A tyrosine, offering both an aromatic face and a hydroxyl one helical turn from an arginine, is the most distinctive residue of this site on High mobility group protein 20A from Nosema. Around it lie lysine-rich loops and nonpolar helical patches.

The target sequence, possibly a single domain: MSSATNVRTTKKRATVKRPKDKNAPKPPLTPYLRFGAQQRAADPTISALPVGKQGKVLAEMWAKLAEEAKEEIKKEYNKDRQLYEKELEEYKKTDEYKTFQDTLKSLSNVKEKKSKKQSAYNEYYKEQYGIIAKENKGFEMKDVTAIIVKNWKEIDDETKKIYIDRANKINEANKENKKAESDD

The starting binder, an acidic 71-residue minibinder with four helices: SAEERIDELLDNYDDLFDEFYDEANDLVDDYYDDPDMSIEDFRIDLMVNLHEYGDLGEMFIEEVMAILEAN

The two are predicted to dock like this:
Amino acid sequence: MSSATNVRTTKKRATVKRPKDKNAPKPPLTPYLRFGAQQRAADPTISALPVGKQGKVLAEMWAKLAEEAKEEIKKEYNKDRQLYEKELEEYKKTDEYKTFQDTLKSLSNVKEKKSKKQSAYNEYYKEQYGIIAKENKGFEMKDVTAIIVKNWKEIDDETKKIYIDRANKINEANKENKKAESDD
Amino acid sequence: SAEERIDELLDNYDDLFDEFYDEANDLVDDYYDDPDMSIEDFRIDLMVNLHEYGDLGEMFIEEVMAILEAN
């Protein structure tokens, strides 16, 4: 039952996370996220929703927004983007930027490569996607994925071991190919 | 670079959607830490782990893939 670690994202807090550059200029919000921030500020009940429901509400509101209003938000974004890019270029010339880049390189040197760990879930997903999509013509990718996620949670340990073994074999083969640096 | 553009996108989500950011950032870190992960594998990981966020997840995934496929 090592499935939790093989699902790839459930318990990976032990890995070294990429640090954020606190000295860098802040990138402007994209047009959609800018709209979303405006709606959340105007209606605090949106922020009280679970994040998935916030996304649904905001996406529905964005879809109904007139194209002229979307274009105005895009114009504001583009203006802010141009200013941000100028600030970023100046920041990249600073010692603070170079120091942060050195920190990132140091973290890369101590990180264990994760390329050796294909997850059993990814093998299951790849096999199942084509089957389920064929059985459910017209389903969007997210609908097919939801089915696969549900089925994986219900799969017994012995069947799950099959996919664990497949992932291990792929990881073993990748060790040999990585040493040779060959693609296929 | 594509990684810089994806980090910019992640910063946007950090200020607005903390829970989503935590999951999305971990997935991006895994991609850049794993030299054997293809772009298609990355797309699958994003879909598997972010589909529960609905349209928020879909928009993030589309933006990330557009950045990566610009090459």

All structures and binding outcomes here are computed, and none has been checked by experiment. Each candidate makes substitutions in the reference, the best binder so far, and is compared with it.

## Candidate 1: positions 37 and 63

We put valine in place of Met37, a loop residue with no lasting target contact, and phenylalanine in place of Glu63, which grazes target Thr30 from helix 4. The pair is predicted to impair binding severely. No reliable pose emerges, and such sparse original contacts do not explain why.

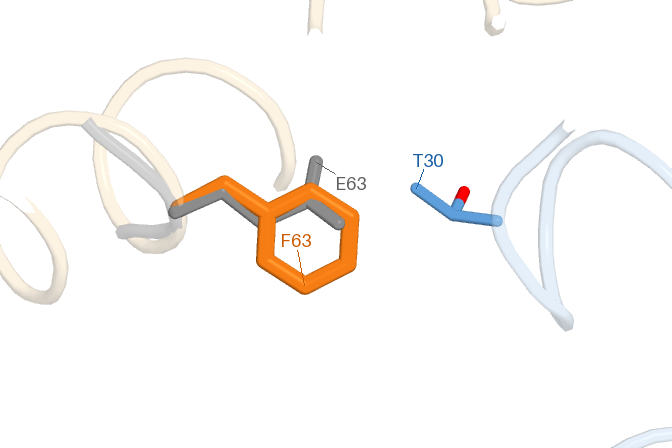
Phenylalanine in place of Glu63 near target Thr30, laid onto the earlier pose, with the old side chain gray, the new one orange and target residues blue. Throughout, dashed lines are the polar contacts of just the one model drawn; the text follows the consensus of the predictions, so the two can differ.

## Candidate 2: positions 8 and 56

Here lysine stands in place of Glu8, and glutamate in place of Leu56. From helix 1, Glu8 lies against target Pro27 and Tyr84, hydrogen-bonds to that tyrosine and forms a salt bridge with Arg81. Leu56 only brushes target Val51 and Gly55.

Predicted binding is greatly reduced, and the binder's placement becomes uncertain. A positive charge facing Arg81 is a plausible cause, though charging position 56 may also cost something.

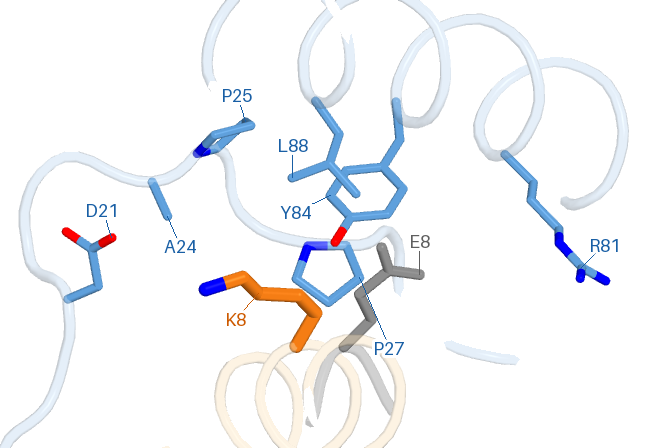
Lysine in place of Glu8, with target Pro27, Arg81 and Tyr84.

## Candidate 3: positions 8 and 20

This candidate has arginine in place of Glu8, the partner of target Arg81 and Tyr84, and arginine in place of Phe20, which skims target Val51. It is predicted to be highly damaging and yields no dependable pose. Both charge reversals at position 8 fare alike, suggesting that an acid belongs there, although neither is tested alone.

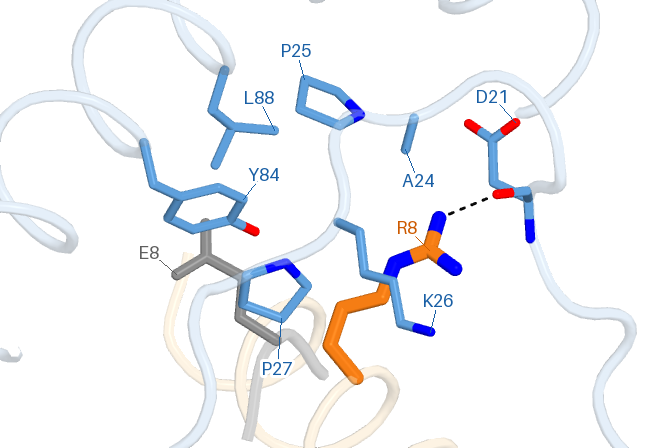
Arginine in place of Glu8, with target Pro27, Tyr84 and Leu88.

## Candidate 4: positions 17 and 47

Next come leucine in place of Phe17, a loop residue resting on target Arg40, Val51 and Gln54, and phenylalanine in place of Met47, which meets target Met141 from helix 3. Together they are predicted to destabilize the complex, and its geometry is unresolved. Leucine may cover less surface than the ring, or rigid phenylalanine may fit poorly where methionine can bend.

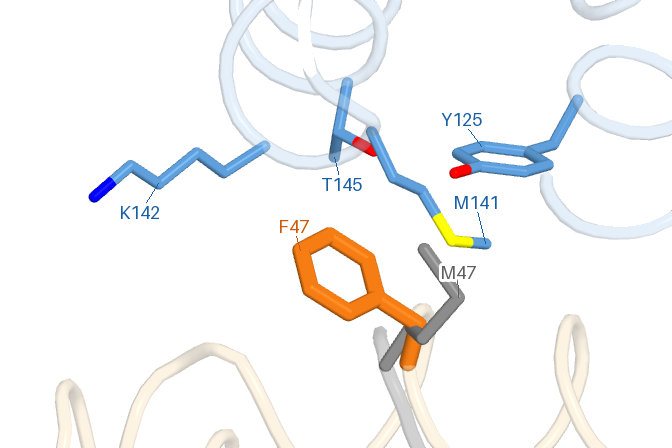
Phenylalanine in place of Met47, with target Tyr125, Met141, Lys142 and Thr145.

## Candidate 5: positions 27 and 63

Consider lysine in place of Leu27, which has no regular target partner, and alanine in place of Glu63, at the edge of target Thr30. Predicted binding is sharply reduced, with no trustworthy pose. The contacts say little, but losing a leucine could weaken the binder's own core.

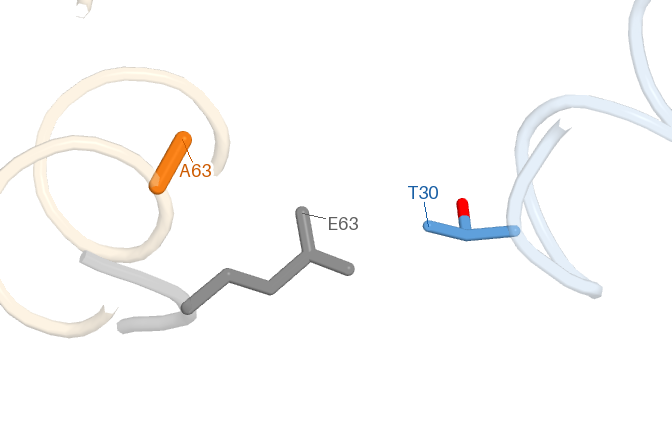
Alanine in place of Glu63 near target Thr30, laid onto the earlier pose.

## Candidate 6: positions 57 and 68

Helix 4 receives isoleucine in place of Gly57 and isoleucine in place of Leu68; neither original residue holds a target contact. The combination is predicted to impair binding greatly, and the binder finds no definite position. Isoleucine branches close to the backbone and may disturb the fold.

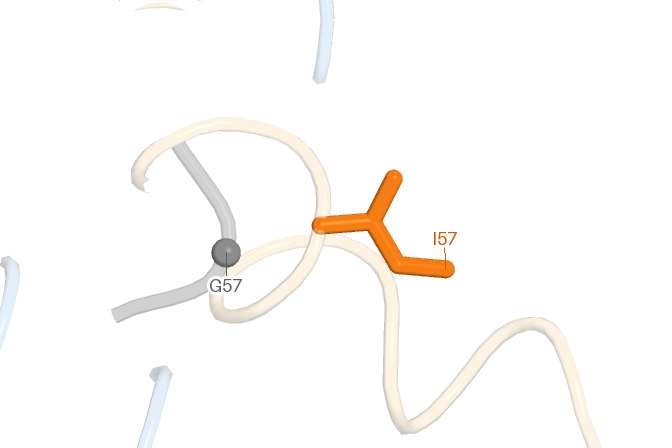
Isoleucine in place of Gly57, with no target residue close enough to draw.

## Candidate 7: positions 25, 36 and 57

The substitutions are aspartate in place of Asn25, glutamate in place of Asp36 and alanine in place of Gly57. Asn25 grazes target Arg18, the loop residue Asp36 brushes target Ser115, Asn174 and Lys178, and Gly57 has no steady partner.

Predicted binding is greatly improved, and this becomes the reference. Asp25 just reaches target Lys17, Glu36 and Ala57 make no lasting contact, and binder Leu16 gains packing against target Ala37. These modest changes hardly explain the gain. Extra negative charge may suit the basic loop, and alanine may steady helix 4 without isoleucine's bulk.

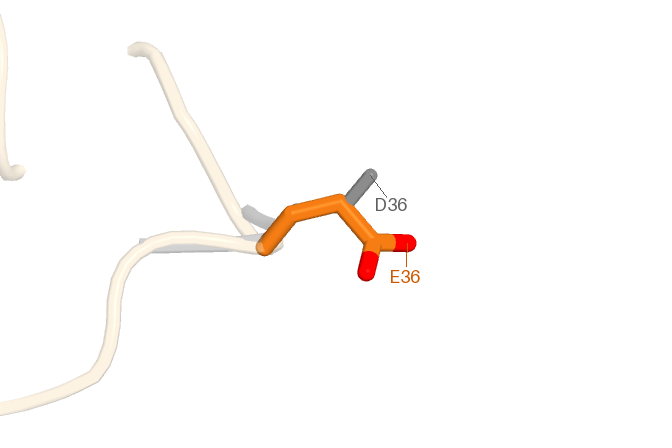
Glutamate in place of Asp36, with the old binder laid onto the new pose and no target residue close enough to draw.

## Candidate 8: positions 4 and 53

Now we have phenylalanine in place of Glu4, which pairs with target Lys92, and phenylalanine in place of Tyr53, which leans on target Val51. This is predicted to destabilize the complex severely, leaving no credible pose. The lost salt bridge is one suspect, and the missing tyrosine hydroxyl is another.

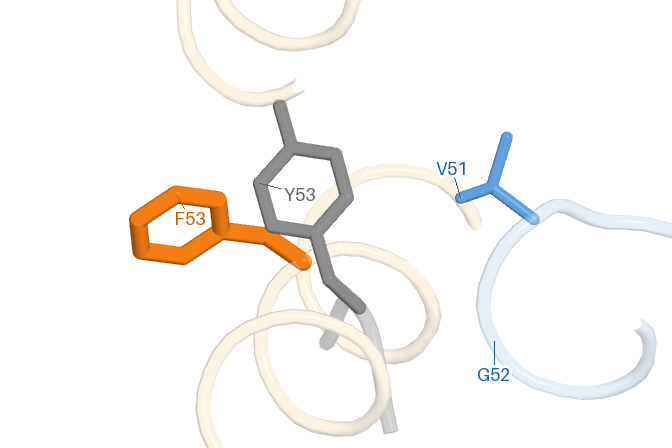
Phenylalanine in place of Tyr53, with target Val51 and Gly52.

## Candidate 9: positions 7 and 16

Helix 1 takes glutamate in place of Asp7, which pairs with target Arg18, and isoleucine in place of Leu16. That leucine nestles against target Leu29, Leu33 and Ala37, while its backbone hydrogen-bonds to Arg40.

Predicted binding is reduced. Glu7 keeps the salt bridge, but Ile16 retains only Leu33. Binder Asp11 also loses target Lys20, although binder Asp34 and Asp41 gain target Lys116 and Lys126, respectively. Leucine's shape probably suits this nonpolar patch better than its isomer's.

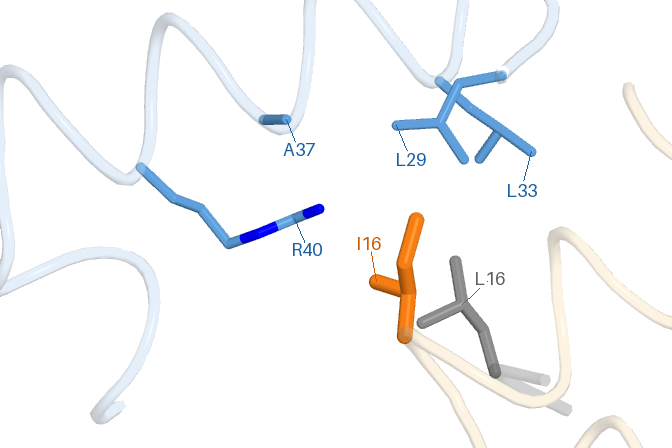
Isoleucine in place of Leu16, with target Leu29, Leu33, Ala37 and Arg40.

## Candidate 10: positions 18 and 63

This candidate carries proline in place of Asp18, which has no steady contact at the start of helix 2, and threonine in place of Glu63, which grazes target Thr30. The pair is predicted to be advantageous and is carried forward. Neither new residue engages the target, but binder Leu56 now settles against target Gly55. Proline often suits the start of a helix, so the benefit may be indirect.

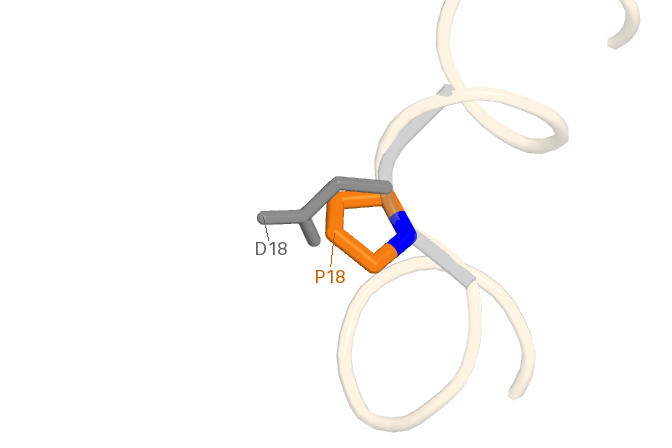
Proline in place of Asp18, with the old binder laid onto the new pose and no target residue close enough to draw.

## Candidate 11: positions 7, 15 and 53

We put asparagine in place of Asp7, glutamate in place of Asp15 and glutamine in place of Tyr53. The aspartates form salt bridges with target Arg18 and Lys26, respectively, and the tyrosine rests on target Val51.

The set is predicted to impair binding. Glu15 keeps its bridge, whereas Asn7 merely brushes Arg18 and Gln53 skims Val51 and Gly52. Binder Phe17 gains target Leu58, and binder Asp55 leaves target Lys142. The lost charge, the lost ring or both may be responsible.

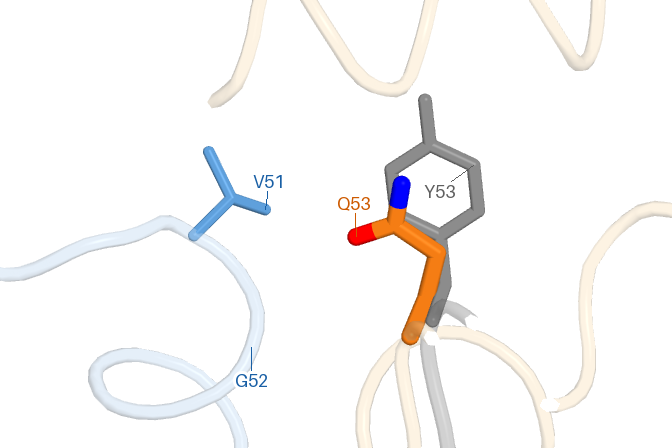
Glutamine in place of Tyr53, with target Val51 and Gly52.

## Candidate 12: positions 11 and 45

Two acids lengthen, with glutamate in place of Asp11 and glutamate in place of Asp45. Asp11 bridges target Lys20 and Lys26 and lies against Pro27, while Asp45 pairs with target Lys116.

Predicted binding is essentially unchanged, and the reference stays. Glu45 holds its bridge, Glu11 keeps only Pro27, and binder Asp55 leaves target Lys142. Preserving overall charge may matter more here than any particular pairing.

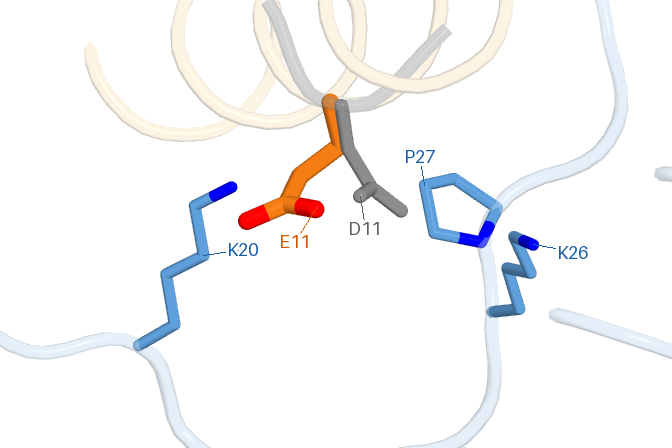
Glutamate in place of Asp11, with target Lys20, Lys26 and Pro27.

## Candidate 13: positions 16 and 51

Here tyrosine stands in place of Leu16, which contacts target Leu33, Ala37 and Arg40, and leucine in place of His51, which rests on target Thr145 and Val149. The result is predicted to be very damaging.

Tyr16 reaches Leu29, Ala37 and Arg40 but loses Leu33 and the backbone hydrogen bond, and Leu51 keeps only Thr145. Binder Asp29 and Asp33 lose packing against target Arg18 and Lys111. The larger ring may shift the binder, though position 51 could contribute too.

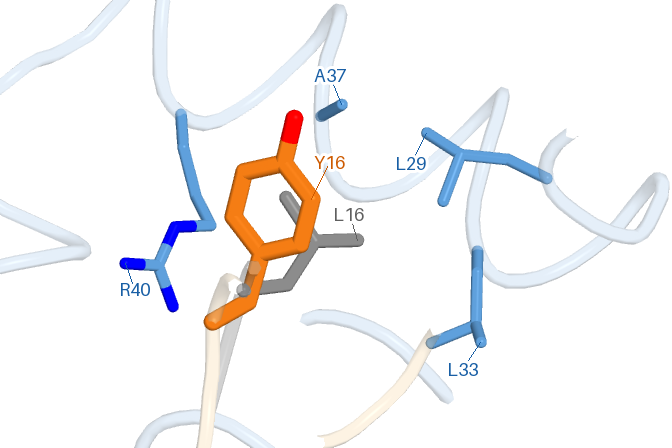
Tyrosine in place of Leu16, with target Leu29, Leu33, Ala37 and Arg40.

## Candidate 14: positions 17 and 45

Consider glutamine in place of Phe17, now lying against target Gln54, and glutamine in place of Asp45, the partner of target Lys116. Predicted binding is greatly reduced, and no convincing pose forms. As with leucine at position 17, removing the ring may cost packing, but a salt-bridging charge disappears as well.

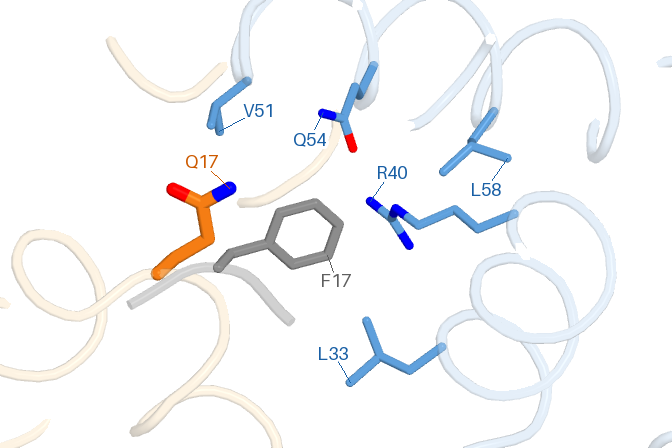
Glutamine in place of Phe17, with target Arg40, Val51, Gln54 and Leu58.

## Candidate 15: positions 36 and 63

This candidate has histidine in place of Glu36, which sits near the like charge of target Glu181, and glutamate in place of Thr63, which has no steady contact. The pair is predicted to stabilize the complex and becomes the reference.

His36 packs against target Asn174 and hydrogen-bonds to its backbone, while the restored Glu63 hydrogen-bonds to target Thr30. Binder Asp41 gains a hydrogen bond to target Gln118, though it nears the acidic Glu123, and binder Ile44 reaches target Asn122. Packing against target Arg18, Lys142 and Val149 is partly lost. Relieved repulsion and new hydrogen bonds probably outweigh these costs.

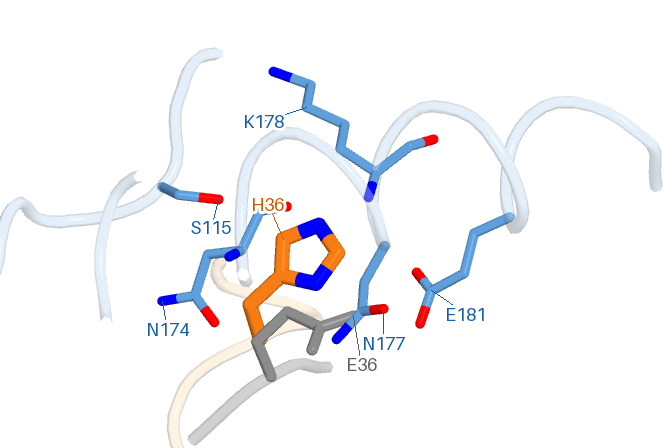
Histidine in place of Glu36, with target Asn174, Lys178 and Glu181.

## Candidate 16: positions 11, 14 and 33

We put glycine in place of Asp11, histidine in place of Asp14 and glutamate in place of Asp33. The first two pair with target Lys20, Asp11 also touches target Pro27, and Asp33 bridges to target Lys111.

The set is predicted to impair binding severely. Gly11 and His14 hold no contacts. Glu33 loses the salt bridge but still touches Lys111, adding hydrogen bonds to target Thr15 and the Lys114 backbone. Binder Asp7 and Asp25 take over Lys20, while binder Leu16 and Asp41 loosen from target Arg40 and Gln118. Removing two acids probably hurts, and glycine may also weaken helix 1.

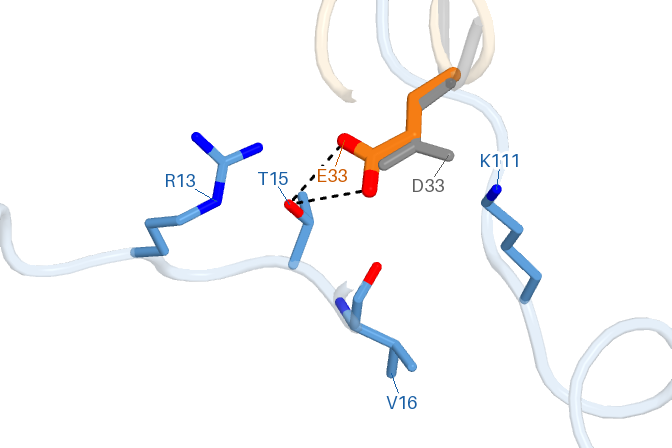
Glutamate in place of Asp33, with target Arg13, Thr15, Val16 and Lys111.

## What the target wants

Candidate 15 is the best overall, with a confidently modelled interface and predicted binding greatly improved over the start. It retains Pro18, Asp25, His36 and Ala57, with position 63 back to glutamate.

Its sequence is: SAEERIDELLDNYDDLFPEFYDEADDLVDDYYDDPHMSIEDFRIDLMVNLHEYGDLAEMFIEEVMAILEAN

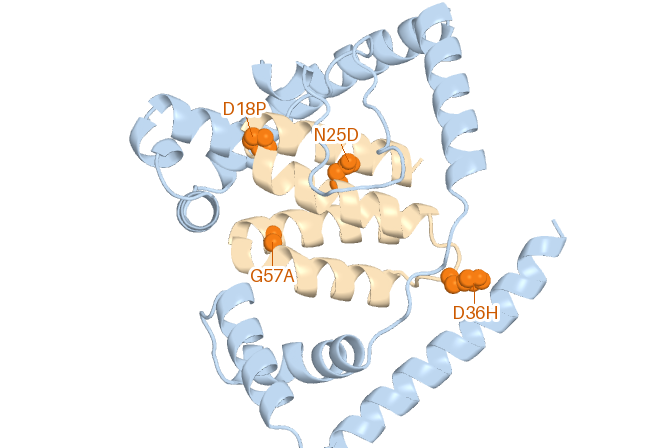
The final complex, with the target pale blue, the binder pale orange and side chains that differ from the start as orange spheres.

Since substitutions always come in groups, lessons about single positions remain inferences. The predictions favor an acidic helix 1, with Glu8 at target Arg81 and Tyr84, Glu4 at Lys92, and acids at 7, 11, 14 and 15 facing Arg18, Lys20 and Lys26. Binder Asp25, Asp26, Asp33 and Asp45 meet further basic residues, and binder Asn12 hydrogen-bonds to the target backbone around Pro28.

They also favor leucine at 16 against target Leu33 and Ala37, phenylalanine at 17 and tyrosine at 53. Nonpolar residues at 44, 47 and 48 cover the patch around target Tyr125, with His51 beside target Met141. At the edges, hydrogen-bonding side chains suit 36 and 63, while Pro18 and Ala57 may support the fold.

The predictions argue against reversing or removing the acids that face basic residues, reshaping Leu16, replacing the ring at 17, and putting a bulky, branched side chain at 57.